Binder edits against a phage gp6-like head-tail connector protein

The target is a phage gp6-like head-tail connector protein from Comamonadaceae.

Target sequence: MTIISIEEARHHLRVEPDYPAEQVLPYLEGAESLAQRYLNRRVFATQAELDVARQSMVASLQTAAEARDDALEAARQVADCVAREMLTKQAHAIYADAVAEQRRVARGMVIEPHVRNGILLILGHLDENRETVARGISVADLPMGAIYFLRPSRVDWGI

Starting minibinder sequence: SEKEELLRIIRQMLRELELTSDQRIWARQFIRLLEDSEENTEEGYQLRQFIFAVLEDILEQIAAAGGESAAFRAIRAALRAAHRRSRARHQ

Predicted structure:
């Protein structure tokens, strides 16, 4: 499920309304993922979606803690000490990722025009550089124009 | 209008300056966003301010690379004047 509709994405790309969704969705999802990682916040299309996500935070963290505890128990059963150590670290890392995701939800936002414009710029860039997308992209590769649009809503790590 | 003036400047940049591949992509995306924007809204104004900032940075990169020409100087002057008018009108 995308924050920006596929219809709006097609329009920005100047393709026809029936342009194949499979030719748009990976780039739209990539653009939305990059924007959210840069903002260090989850972005929601509506207030209702943000509210639901925040109301679900405690349950999501409890599920993640239970998965961690199960993984730790399974790791304790592994005889090889190197493998046991690696599985233990993995269980904690996965849990830390889950906590970080819920923190991004807690500081989440409903999409605003400047964030929408930033996502569309990234989408257009990815669409025109499809070979670059195939090689992989990261927040460090975020186009400068998109940064100008997104930065006002960014939440830095130290806050 | 400010929107049409900025569109004209961007198209002139595409025609007359040696832009990098990425800079050309950004310019085309800015044209699409401007075309879809409403002139007399706060959102339209903010969009134009963001675009001004990026275009000014592109011109600084061109100047640093030694790419100043008569076309460059004319475009830079037009962009700076358009940006000043836009900010003055909004105040």
């Amino acid at each position: 499920m995308t924050i920006i509709s596929i219809e709006e994405a097609r329009h920005h790309l100047r393709v026809e309304p029936d342009y194949p969704a499979e030719q748009v969705l990976p780039y739209l999802e990539g653009a939305e993922s990059l924007a959210q990682r840069y903002l260090n916040r989850r972005v929601f299309a509506t207030q209702a979606e943000l509210d639901v996500a925040r109301q679900s935070m405690v349950a999501s963290l409890q599920t993640a803690a239970e998965a961690r505890d199960d993984a730790l128990e399974a790791a304790r059963q592994v005889a090889d000490c190197v493998a046991r150590e690696m599985l233990t670290k993995q269980a904690h890392a996965i849990y830390a990722d889950a906590v970080a995701e819920q923190r991004r939800v807690a500081r989440g936002m409903v999409i605003e025009p400047h964030v929408r414009n930033g996502i569309l710029l990234i989408l257009g860039h990815l669409d025109e550089n499809r070979e670059t997308v195939a090689r992989g992209i990261s927040v460090a590769d975020l186009p400068m124009g998109a940064i100008y649009f997104l930065r006002p809503s960014r939440v830095d790590w130290g806050i | 209008s400010e929107k049409e003036e900025l569109l004209r400047i961007i198209r002139q940049m595409l025609r007359e300056l040696e832009l990098t591949s990425d800079q050309r992509i950004w310019a085309r995306q800015f044209i699409r966003l401007l075309e879809d924007s409403e002139e007399n809204t706060e959102e339209g104004y903010q969009l134009r301010q963001f675009i001004f900032a990026v275009l000014e940075d592109i011109l600084e990169q061109i100047a640093a690379a030694g790419g100043e020409s008569a076309a460059f100087r004319a475009i830079r002057a037009a962009l700076r004047a358009a940006h000043r008018r836009s900010r003055a009108r909004h105040q």

All structures here came from models, and all effects on binding were predicted from them rather than measured.

The first variant, with aspartate in place of the binder's Arg32 and glycine in place of its Glu43, scored far below the starting design. Arg32, on the second helix, had hydrogen-bonded to the target's His12 and Arg14 through backbone atoms, while Glu43, on the third, had rested on target Pro113. The variant could not be placed reliably, and neither edit could be blamed alone.

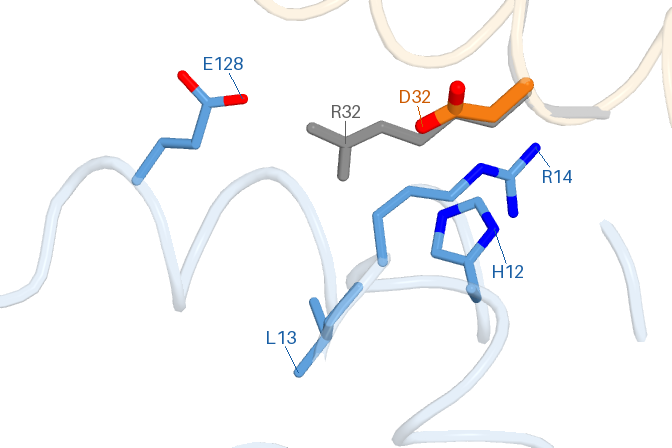
Aspartate in place of Arg32, overlaid on the earlier pose near target His12, Arg14 and Glu128, with the old side chain gray, the new one orange and target residues blue. Here and below, any dashes link polar atoms that lie close in one sampled model; the text follows the consensus of the predictions, so the two can differ.

Valine in place of the binder's Leu47 was computed to be strongly unfavorable. Leucine had lain against target Phe149, whereas valine only grazed Phe149 and Asn117. Binder Leu33 also lost target Leu120, and other contacts went with it, so the shorter side chain probably unsettled the surrounding fit.

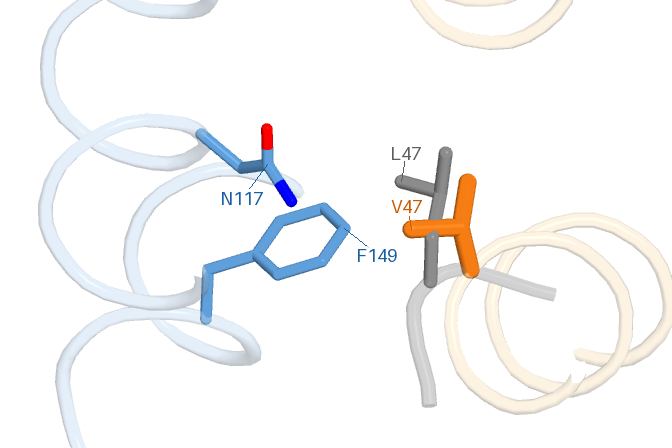
Valine in place of Leu47, with target Asn117 and Phe149.

With methionine in place of the same Leu47, the modelled interface deteriorated. Methionine still met target Phe149, so the contacts did not explain the loss. Leucine's branched shape may suit this spot better than a flexible chain.

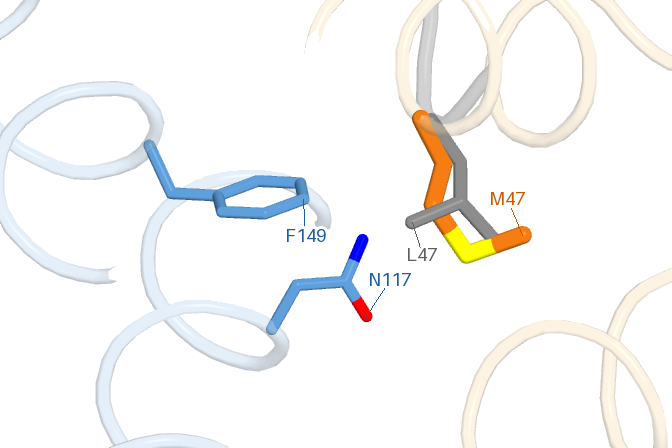
Methionine in place of Leu47, with target Asn117 and Phe149.

Histidine in place of Ile25, on the binder's second helix, was predicted to be very harmful. Isoleucine had leaned on target His125 and Glu128, and without it no dependable binding arrangement emerged. A flat, polar ring was perhaps a poor substitute for its compact hydrocarbon surface.

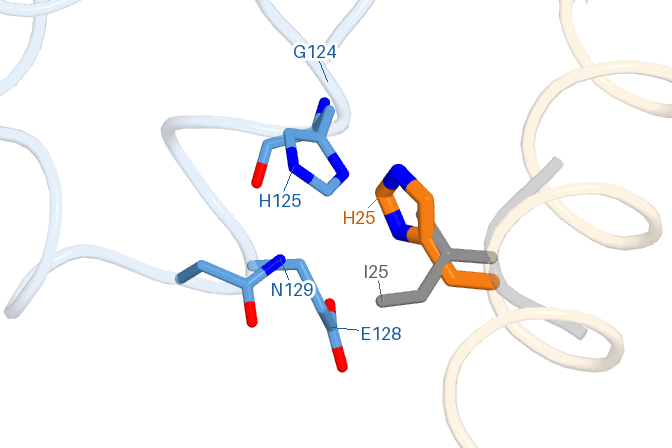
Histidine in place of Ile25, near target Gly124, His125, Glu128 and Asn129.

A variant with aspartate in place of the binder's Glu35 and asparagine in place of its Asp36 scored far below the working design. Both original acids had formed salt bridges with target Arg14, and Asp36 had also hydrogen-bonded to target His11. The variant's placement was uncertain. Shortening one acid and neutralizing the other plausibly weakened the charge pairing, though their effects were not separated.

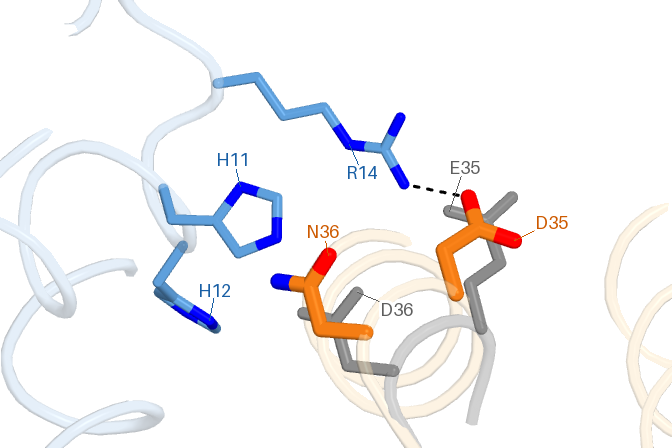
Aspartate in place of Glu35 and asparagine in place of Asp36, near target His11, His12 and Arg14.

Asparagine in place of Gln61, on the binder's third helix, was predicted to be harmless but brought no gain. Glutamine had only brushed target Met144, and the shorter amide made no lasting contact, so there was apparently little to lose.

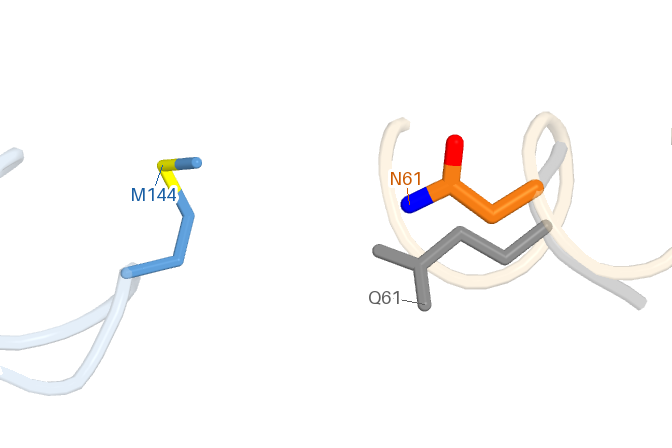
Asparagine in place of Gln61, with target Met144.

The modelled interface improved with leucine in place of Phe30, on the binder's second helix. Phenylalanine had contacted target Leu121, and leucine met both Leu121 and Phe149. Binder Asp22 gained a hydrogen bond to target His125, while binder Phe50 and Asp57 came against target Tyr148. A smaller aliphatic side chain may have let the helices settle more comfortably. This variant became the working design.

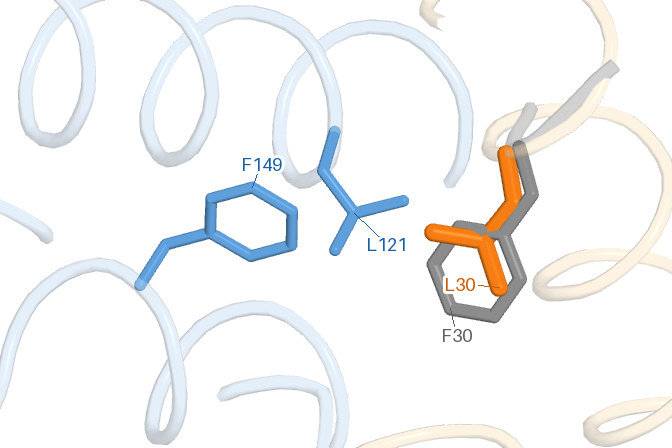
Leucine in place of Phe30, with target Leu121 and Phe149.

Tyrosine in place of the binder's Arg32, together with phenylalanine in place of its Leu47, was computed to be highly unfavorable. Tyrosine kept the contacts with target His12 and Arg14 and removed a positive charge from beside Arg14, but gave up the salt bridge that Arg32 now made with target Glu128. Phe47 met target Asn117 and Phe149, while binder Phe50 lost Tyr148. The missing bridge, the added bulk or both could have been responsible.

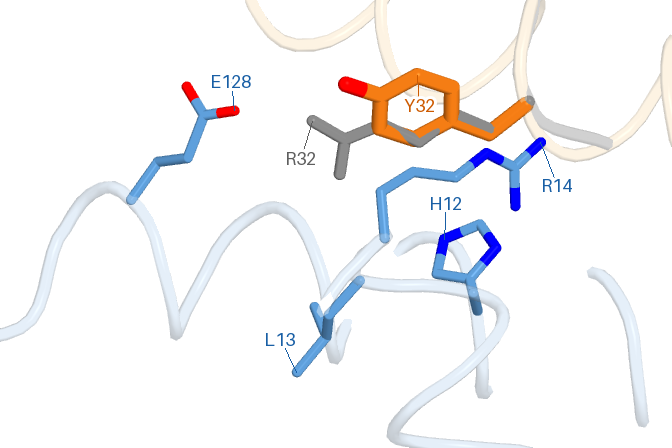
Tyrosine in place of Arg32, near target His12, Leu13, Arg14 and Glu128.

Putting phenylalanine back in place of the binder's Leu30, with isoleucine in place of its Glu43, made the modelled interface deteriorate sharply. The old residues had covered target Leu121, Phe149 and Pro113, but the new ones could not be located with confidence. Since the starting design had accommodated Phe30, suspicion fell partly on Ile43.

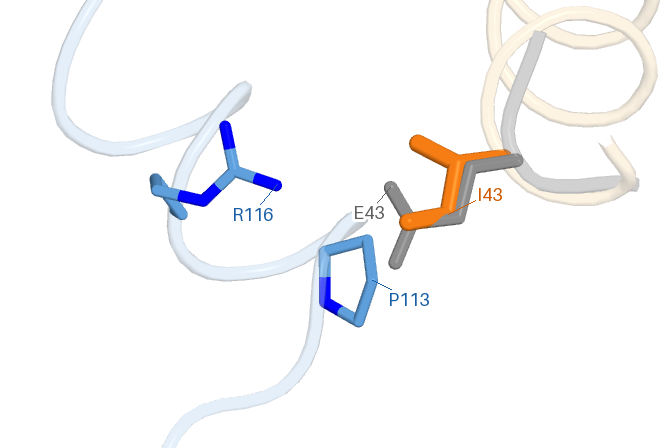
Isoleucine in place of Glu43, overlaid on the earlier pose near target Pro113 and Arg116.

Leucine in place of Ala53, on the binder's third helix, was predicted to be helpful. Both residues sat against target Tyr148, but the larger side chain presumably covered more of the aromatic ring. Leu53 joined Leu30 in the working design.

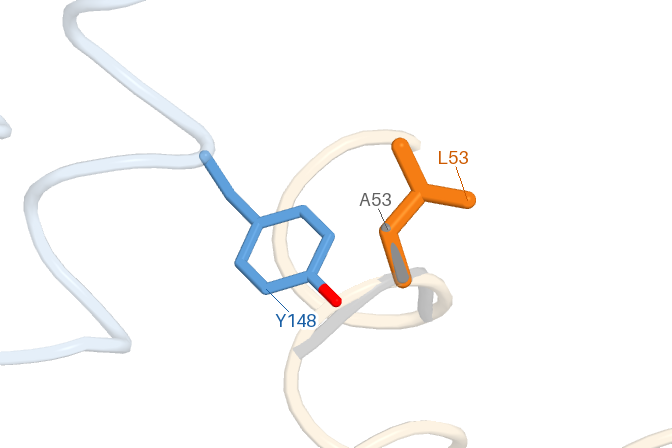
Leucine in place of Ala53, with target Tyr148.

On its own, phenylalanine in place of the binder's Leu30 scored below the working design. The ring kept target Leu121 and lost Phe149. This confirmed the predicted preference for leucine over phenylalanine in a design that now carried Leu53.

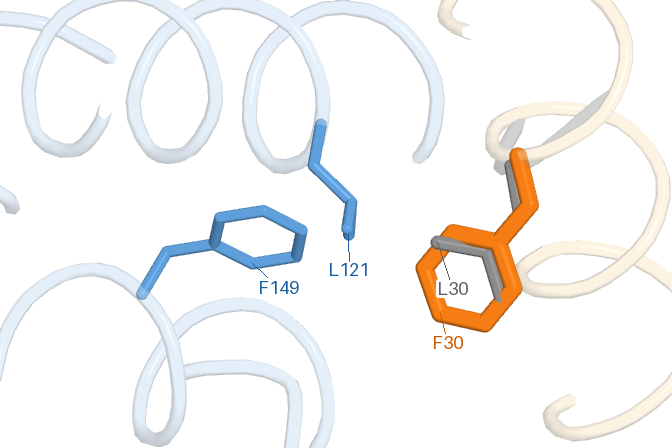
Phenylalanine in place of Leu30, with target Leu121 and Phe149.

Asparagine in place of the binder's Gln29 and histidine in place of its Phe50 were jointly computed to be favorable. Asn29 kept the hydrogen bond to target His12 and the contact with Gly124, and nestled against His12 while leaving Leu121. His50 retained target Phe149 but gave up His114, Tyr148 and Pro152, and binder Arg32 lost its bridge to Glu128. These mostly reduced contacts did not explain the gain, and neither edit could claim it alone. Both were carried forward.

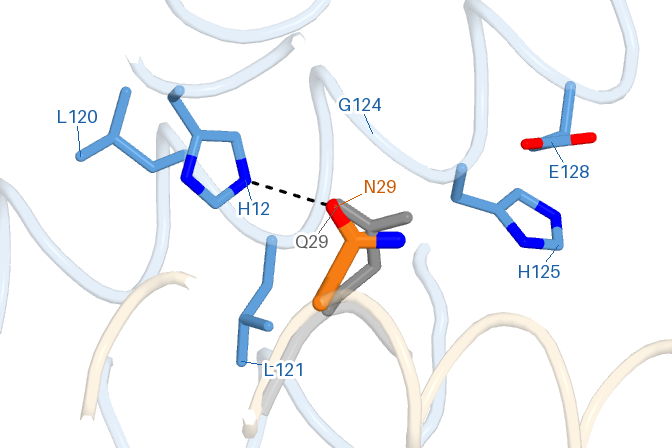
Asparagine in place of Gln29, near target His12, Leu121, Gly124 and Glu128.

The modelled interface deteriorated with serine in place of the binder's Asp22 and histidine in place of its Glu43. Position 22 skimmed target His125 both before and after, and position 43 stayed on Pro113, but binder Asn29 no longer nestled against target His12. That shift or the removal of negative charge may have mattered.

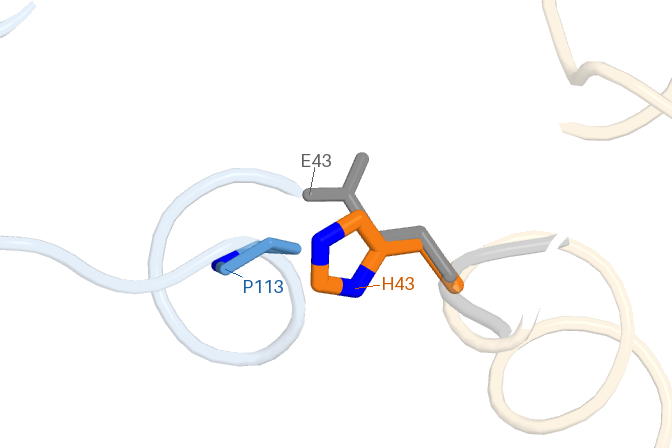
Histidine in place of Glu43, with target Pro113.

Valine in place of the binder's Leu30 scored about level with the working design and was not kept. Valine lost target Phe149 and scarcely reached Leu121. Binder Leu33 traded Leu121 for Phe149, and binder His50 picked up Tyr148, amid other gains and losses. Neighbors seemed able to compensate for a small aliphatic residue here, so a direct contact from position 30 to Phe149 appeared dispensable.

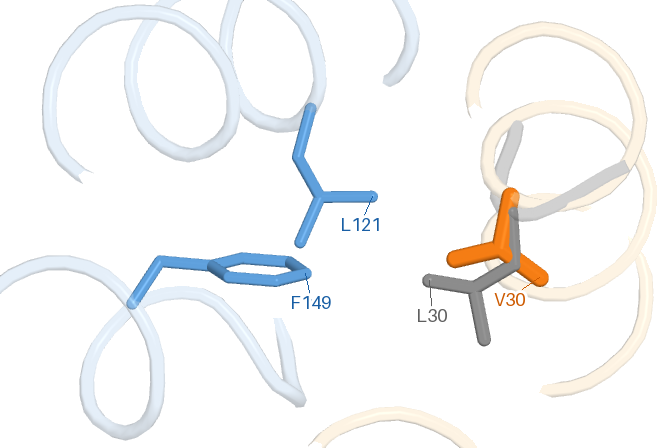
Valine in place of Leu30, with target Leu121 and Phe149.

Arginine in place of Ala74, on the binder's fourth helix, was computed to be neutral. Neither side chain engaged the target consistently, which probably left the added charge little to act on. The working design kept its alanine.

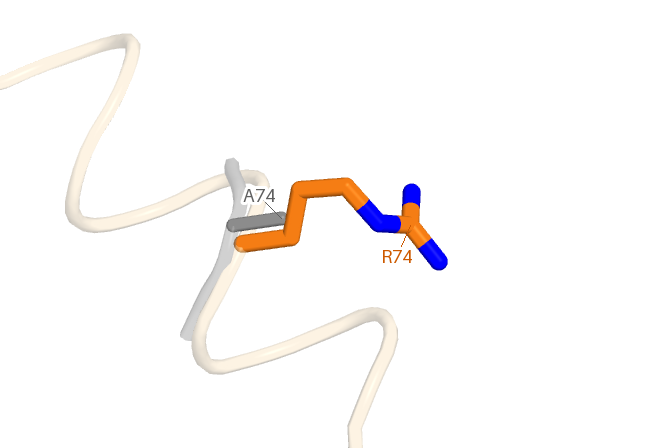
Arginine in place of Ala74, with no target residue close enough to be drawn.

Tryptophan in place of the binder's Asp22 was predicted to be harmful. The large ring lay against target His125, which aspartate had only grazed, but binder Asp57 lost the hydrogen bond it had by then formed with target Tyr148. Added bulk at this edge may have shifted the binder at the expense of a contact elsewhere.

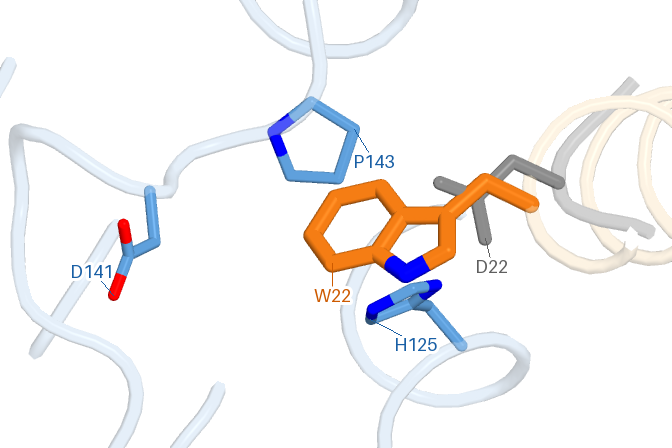
Tryptophan in place of Asp22, near target His125, Asp141 and Pro143.

Isoleucine in place of the binder's Leu7 and arginine in place of its Gln12 left the modelled interface essentially unchanged. Both positions lay on the first helix and made no persistent contact with the target before or after. Neither edit was retained.

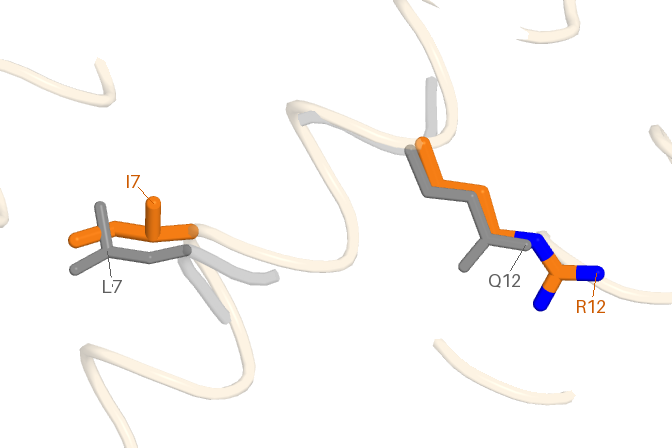
Isoleucine in place of Leu7 and arginine in place of Gln12, with no target residue close enough to be drawn.

The best design overall carried Asn29, Leu30, His50 and Leu53. It scored far above the starting design, and its interface was modelled with confidence.

Final sequence: SEKEELLRIIRQMLRELELTSDQRIWARNLIRLLEDSEENTEEGYQLRQHIFLVLEDILEQIAAAGGESAAFRAIRAALRAAHRRSRARHQ

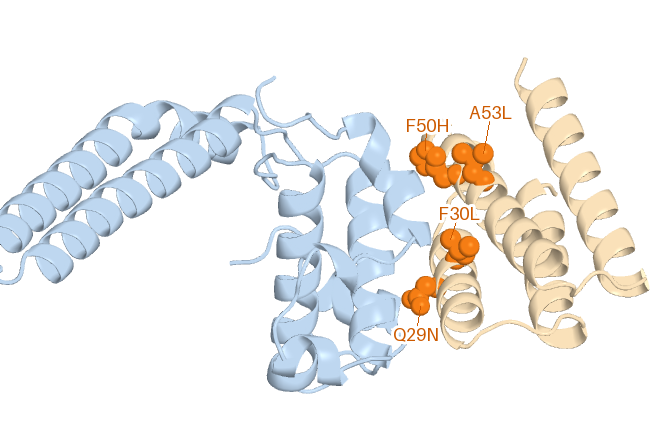
The final complex, with the target pale blue, the binder pale orange and side chains that differ from the start as orange spheres.

Against this target, the predictions favor a well-fitted hydrophobic face on the binder's second and third helices. Binder position 30 suits leucine or valine beside target Leu121, position 47 suits leucine on Phe149, and position 53 suits leucine over alanine on Tyr148. Ile25 is worth keeping against target His125 and Glu128. Binder Trp26, Leu33 and Val54 complete this face, though they were never varied.

Around it, the modelled interface relies on polar partners: binder Glu35 and Asp36 for target Arg14, Asn29 for His12, Arg28 for Glu128 and Asp57 for Tyr148, the last two untested by edits. Asn29 and His50 are supported only as a pair. Binder Arg32 and Glu43 are best retained, since every variant replacing either scored lower, although always alongside another edit.

The predictions disfavor phenylalanine at binder position 30, valine or methionine at 47, histidine at 25, tryptophan at 22, and shortening Glu35 while neutralizing Asp36. The edits at positions 7, 12, 61 and 74, outside the main contact surface, offered no predicted benefit.